Designing a minibinder against a Leptospira DUF2190 family protein

A surface of strands and loops poses a mixed chemical problem: nonpolar side chains lie beside polar groups that need new partners once water is displaced. Here that surface belongs to a DUF2190 family protein from Leptospira, and the binder is a helical 65-residue miniprotein. All structures and binding outcomes below are computed rather than measured.

Target sequence: MAKMFLNDLPADGGVVQAQATAGSSGVEKGTVSKTGNVVSFVFASAKANRVYLEIKKANRVIGEKLNPADSFAKDDVLYWSSTTGGLTKTSTDNWKVGVCLAASPANATQAEFAFDGMLGV

Starting binder: SMTEMEKLEQIARDAPQFNKAIEKLEKKHGISISDETLLKVFSKFKLQSEETKKKILDALDKKLQ

Backbone model:
Amino acid sequence: MAKMFLNDLPADGGVVQAQATAGSSGVEKGTVSKTGNVVSFVFASAKANRVYLEIKKANRVIGEKLNPADSFAKDDVLYWSSTTGGLTKTSTDNWKVGVCLAASPANATQAEFAFDGMLGV
Amino acid sequence: SMTEMEKLEQIARDAPQFNKAIEKLEKKHGISISDETLLKVFSKFKLQSEETKKKILDALDKKLQ
């Protein structure tokens, strides 16, 4: 399952975070979900019914691609697949999650992007 | 002063410490502490000194009696 990570966050990380409680199955680091109109990912794993930290926005996030064969250019608008997970340029029925920060060539499995899960779309 | 990442990493370490202490309190008192209470207490617990963390957990323990 495709995931997001906070790696090598810049000094102005622009992080918006919150604490939440895990459901009956717990949560795994990097898992992306949408609660209402907010997309977030898990900063660190937690067991069922335990407190964990979620990230709602950050100026640099590493996300795994839906299809590694896709290439992303700098400034491409990126979406998260609502059914499969993973970064895509395809907007239809997917969650808008930010803007690509650096080219991610075909067959790279990940991309750097400015993540915004608080867009309301 | 701590960077954003150092703060996030410390909160991420504080969470399992808190969760372990909560498990002990739930077992001691034979109860399940609500999500609302967990989030409220953790908001005061995170990023605190070990002395303050202990005071917060002791106050919760006393309240659950």

Each step makes substitutions in the template, the best binder so far.

1. E4→D + F42→L. Binder E4 hydrogen-bonds to the target's loop backbone at G13, G14 and V15, while binder F42 rests on target Q19 and V51. With both installed, the binder is predicted to be far inferior. No reliable binding arrangement emerges; either smaller side chain may fall short of its partners.

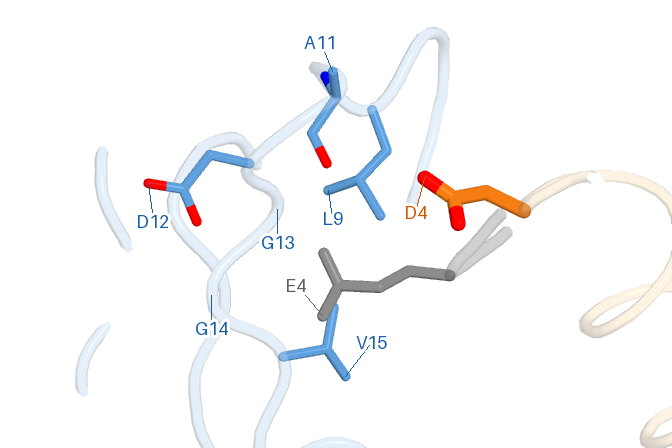
E4→D overlaid on the earlier pose near target G13, G14 and V15, with the old side chain gray, the new orange and the target blue. These views use one predicted model apiece and draw its polar contacts as dashes; the text goes by what most predictions agree on, which may be fewer bonds.

2. N19→T + L39→D. Binder N19 touches target R50 and hydrogen-bonds to the V51 backbone; binder L39 covers target Q19, A20 and T21. In summary, the pair is a large predicted setback. The binder cannot be placed confidently. Burying a charge at position 39 is a plausible cost, though either substitution could be responsible.

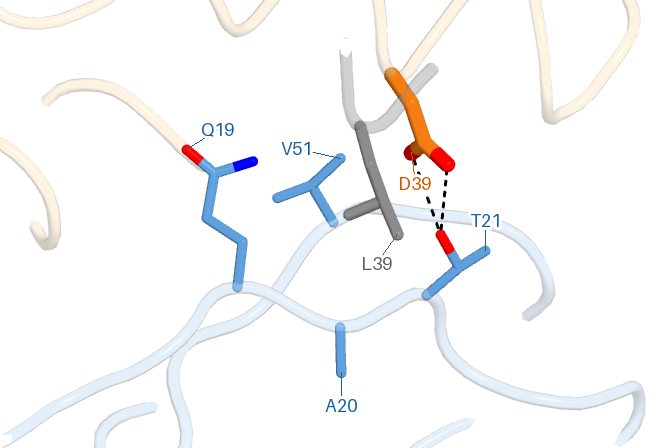
L39→D beside target Q19, A20, T21 and V51.

3. E4→I + L8→I. In the binder's first helix, E4 holds the target loop and L8 lies against target V15, Q17, F43 and L53. These substitutions leave a far weaker predicted binder, with no dependable pose. Isoleucine lacks glutamate's hydrogen-bonding group, and its β-branch may suit the helix poorly at either position.

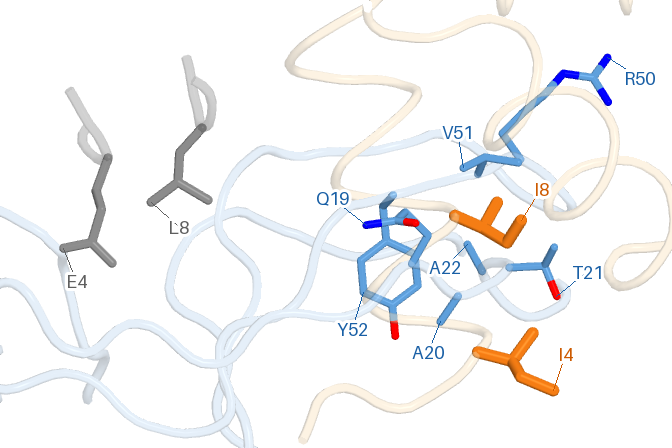
E4→I + L8→I overlaid on the earlier pose, with target Q19, T21, R50 and V51.

4. A12→L. Binder A12 sits against target F43. With leucine engineered in, the target is expected to find the binder a looser partner. L12 reaches target L53 as well as F43, but binder E4 loses its hydrogen bonds to target G13 and V15. The added bulk probably shifts the helix.

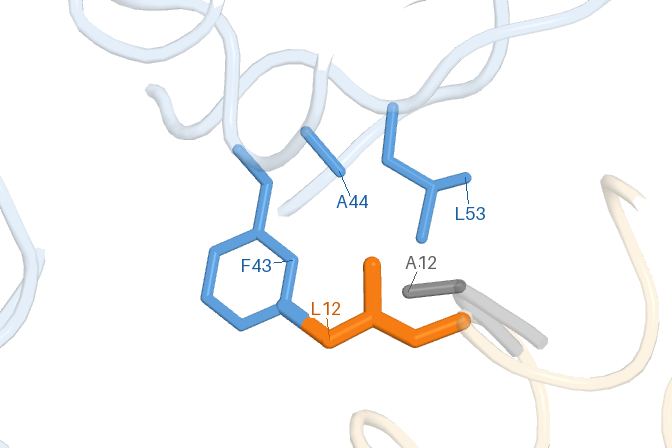
A12→L beside target F43, A44 and L53.

5. E23→D. Binder E23 only grazes target R50. In the prediction, this substitution appears to boost binding greatly, and it enters the template. D23 forms a salt bridge with R50, binder I22 settles against the same arginine, and the binder's L39 backbone gains a hydrogen bond to target Q19. With charge unchanged, the likely advantage is better placement of the carboxylate.

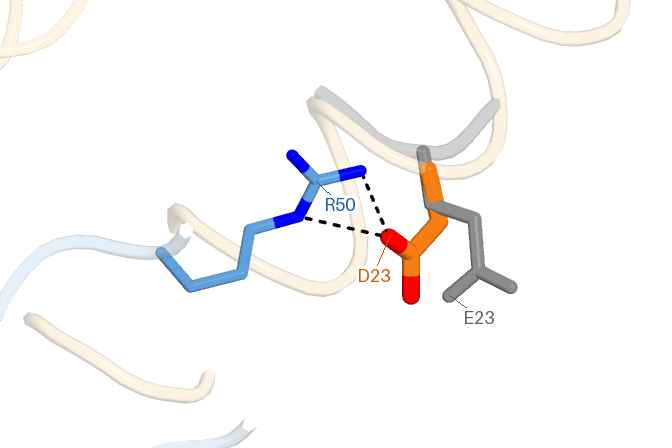
E23→D beside target R50.

6. F18→L + L38→Q. Binder F18 contacts target V51, and L38, in the binder's second helix, contacts target T21. This variant is a keeper, predicted to bind better, and both substitutions carry forward. L18 scarcely reaches V51, while Q38 hydrogen-bonds to the target's N49 backbone. That bond may outweigh the lost packing, although the two effects are not separated.

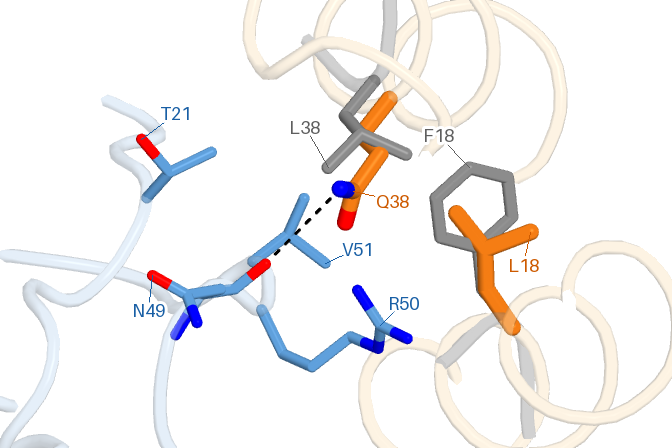
F18→L + L38→Q beside target T21, N49, R50 and V51.

7. F42→T. The binder's F42 ring lies across target Q19 and V51. With threonine installed, the binder is expected to prove far inferior. No convincing complex forms in the model. As with leucine in step 1, a smaller side chain probably cannot replace the ring's broad surface.

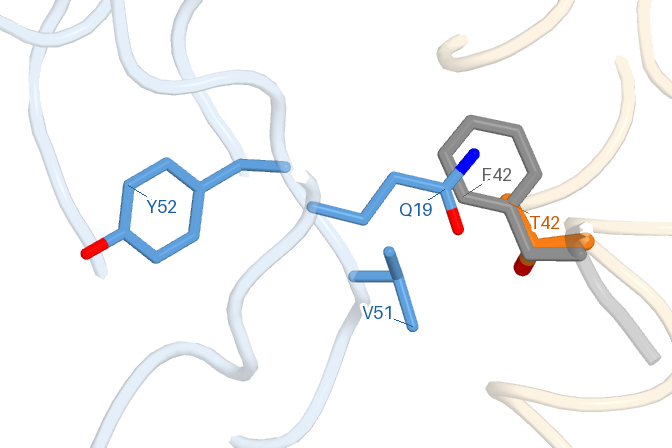
F42→T beside target Q19, V51 and Y52.

8. L39→V + K46→Y. Binder L39 spans target Q19 through T21, and binder K46 hydrogen-bonds to Q19 from a loop. The computed verdict is a large setback. V39 only brushes the target, and Y46 leans on Q19 without the hydrogen bond. Shorter reach, lost polar pairing or both may account for this.

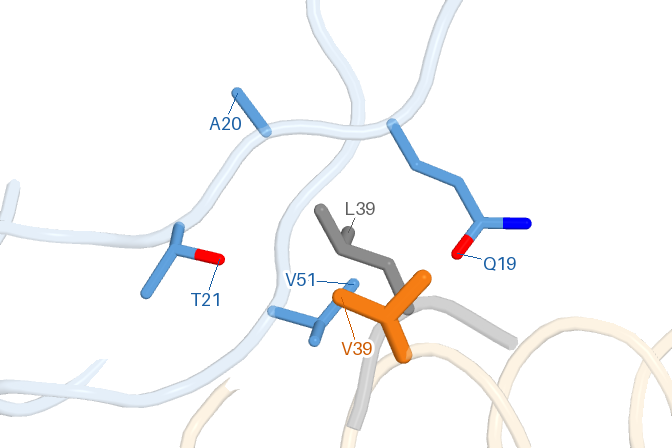
L39→V beside target Q19, A20, T21 and V51.

9. E4→M + A15→M. Binder E4 engages the target's loop backbone, while binder A15 hardly meets target V51. The pair leaves the binder much weaker by prediction. Binder M15 contacts target A44, V51 and Y52, but M4 keeps only target V15, and binder M5 leaves target F43. The added packing apparently cannot replace the loop hydrogen bonds, or itself displaces the helix.

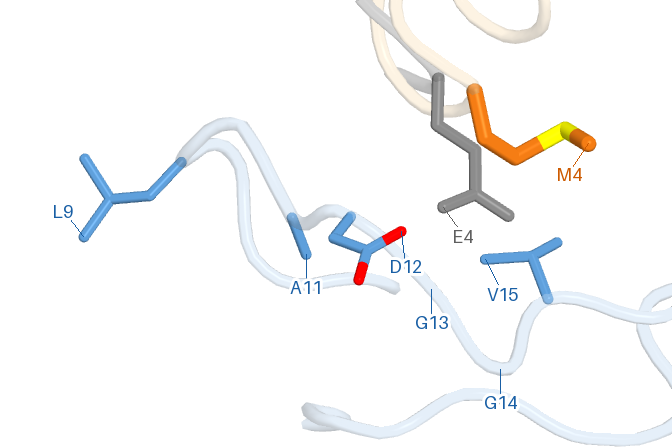
E4→M beside target L9, G13, G14 and V15.

10. Q38→L + S43→A. Binder Q38 hydrogen-bonds to the target's N49 backbone, and binder S43 to target Q19. With these changes, the target is predicted to find a far looser partner. L38 returns to target T21, and A43 makes only glancing contact with Q19. Both hydrogen bonds vanish, a likely cost whose division between the two positions is unknown.

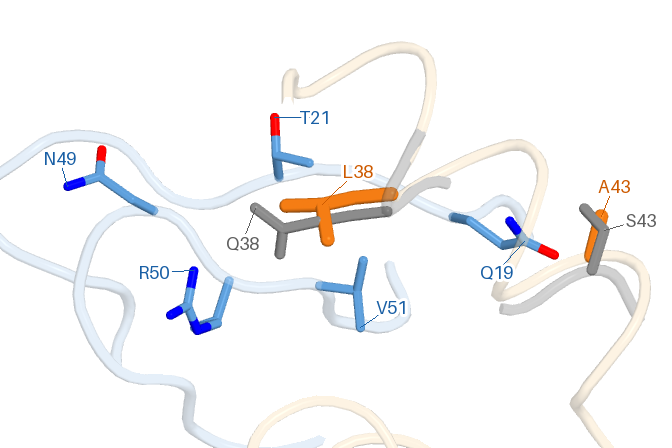
Q38→L + S43→A beside target Q19, T21 and N49.

11. L18→F + D23→E. Binder L18 skims target V51, and binder D23 pairs with target R50. As modelled, restoring the starting residues appears to compromise binding. F18 regains V51 and binder Q38 gains a hydrogen bond to R50, but the salt bridge and the other contacts from step 5 disappear. That step suggests that losing aspartate is the main cost.

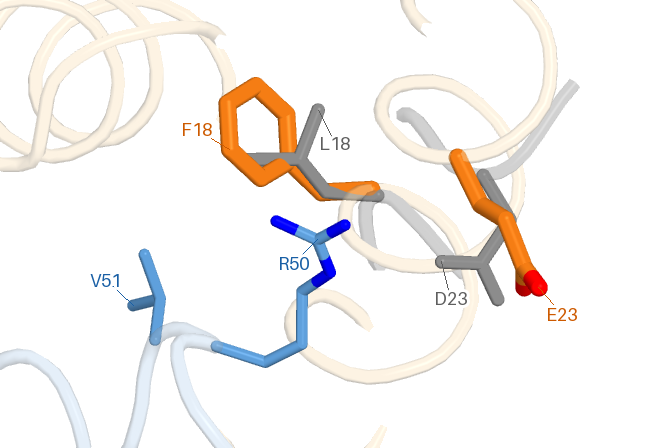
L18→F + D23→E beside target R50 and V51.

12. D35→L. Binder D35 touches and hydrogen-bonds to target T21. This variant is one to drop, predicted to bind far worse. L35 contacts target T21 and N49 without that bond, and distant binder E4 loses its bond to target G14. A polar side chain seems better suited beside the threonine hydroxyl.

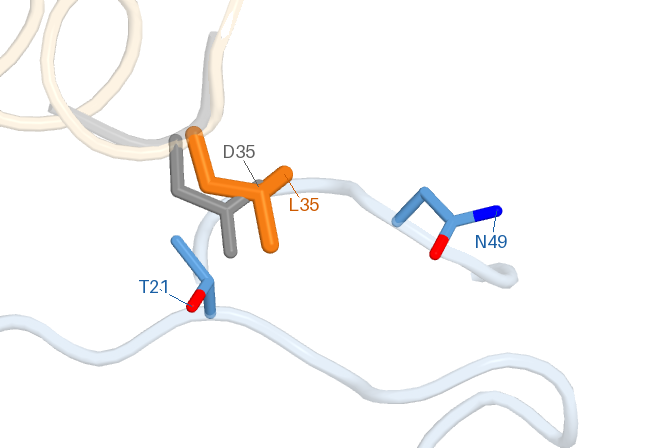
D35→L beside target T21 and N49.

13. I11→M + P16→K. Binder I11 rests on target L53; binder P16 has no lasting target contact. With both installed, the binder is predicted to be superior and becomes the template. M11 keeps L53, and K16 finds no steady partner. Binder L39 gains target V51 and binder F42 gains L53, while binder E4 leaves target L9. Flexible methionine may fit better, or removing proline may regularize the helix.

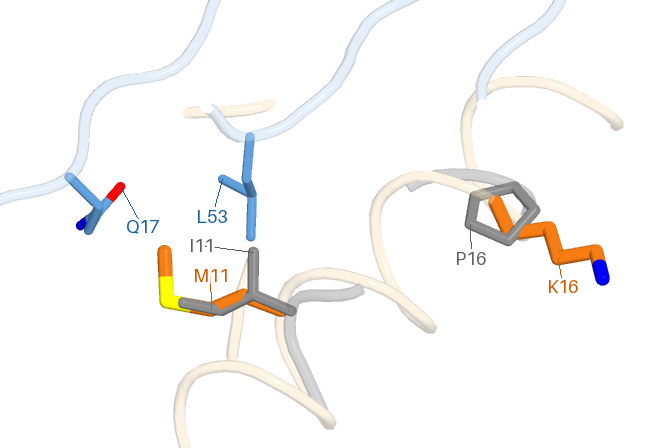
I11→M + P16→K with target Q17 and L53.

14. M5→E. Binder M5 nestles among target L6, L9 and F43. The computed result is a neutral change, so the template stays. E5 keeps only L9 but hydrogen-bonds to its backbone, and binder L8 picks up target I55. These gains may roughly repay the lost nonpolar contact.

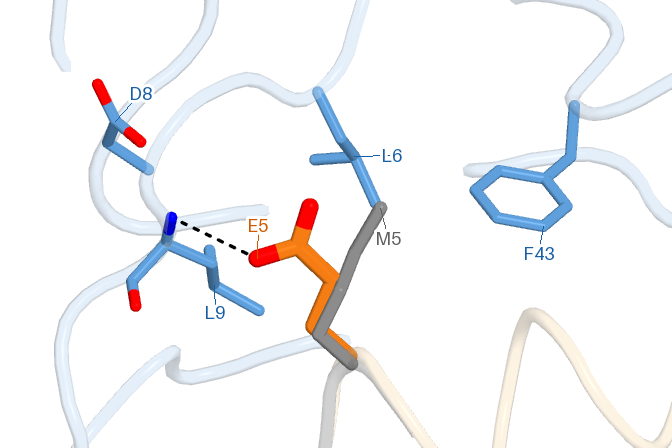
M5→E beside target L6, D8, L9 and F43.

15. E4→L + N19→T. Both binder residues hydrogen-bond to target backbone, E4 at G13 through V15 and N19 at V51. The substitutions leave a weaker predicted binder. L4 touches target V15 and T19 touches target K47 and R50, but the backbone bonds are gone, which probably explains the decline.

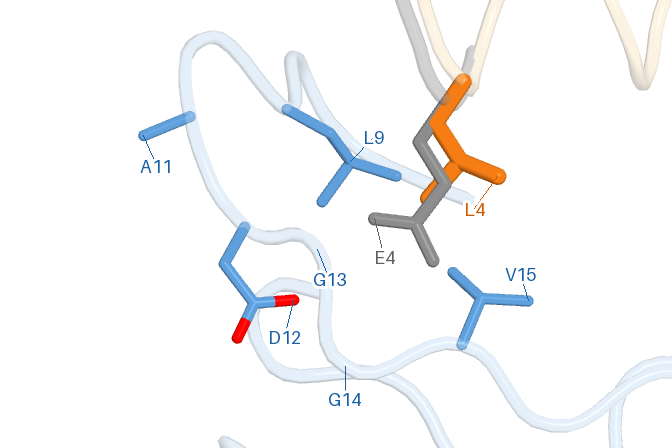
E4→L beside target G13, G14 and V15.

16. D23→S + L39→Y. Binder D23 pairs with target R50, and binder L39 covers target Q19, A20, T21 and V51. The target is expected to find this variant an essentially unchanged partner, and the template stays. S23 hydrogen-bonds to R50, while Y39 retains Q19, A20 and its own backbone hydrogen bond. These contacts seem sufficient, even though binder D35 loses its bond to T21, so that bond alone may not explain step 12.

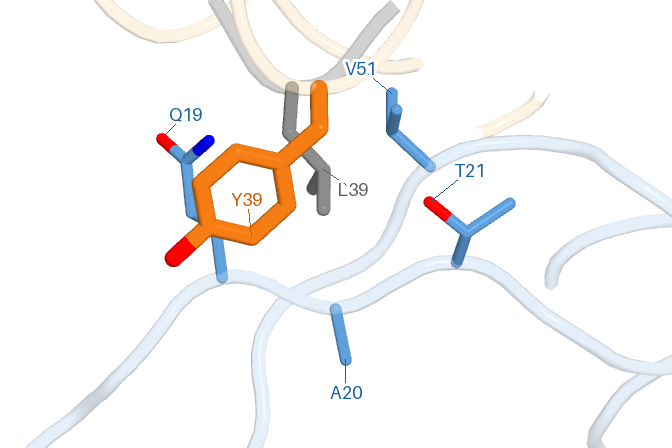
L39→Y beside target Q19, A20, T21 and V51.

The best design carries I11→M + P16→K + F18→L + E23→D + L38→Q. Its modelled interface is confident, and it is predicted to bind far better than the starting design.

Final binder: SMTEMEKLEQMARDAKQLNKAIDKLEKKHGISISDETQLKVFSKFKLQSEETKKKILDALDKKLQ

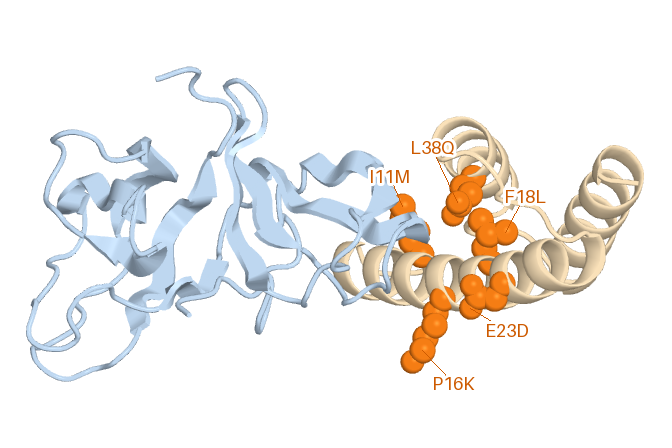
The final complex, with the target pale blue, the binder pale orange and side chains that differ from the start as orange spheres.

On the binder's first helix, the predictions favor polar groups that meet target backbone: E4 at the G13 to V15 loop and N19 at V51. Every replacement of either fares worse, although always alongside another substitution. Aspartate at binder position 23, facing target R50, gives the clearest single gain. Binder L8, M11 and a small A12 cover the target's nonpolar patch around F43 and L53, while position 5 accepts methionine or glutamate.

On the second helix, the predictions favor aromatic F42 and a large side chain at position 39 over the target's Q19 strand, with polar D35 and Q38 facing target T21 and N49. Paired substitutions also suggest keeping binder S43 and K46 as partners for target Q19. They argue against bulk at binder position 12, smaller side chains at 39 or 42, and trading hydrogen bonds for nonpolar contact.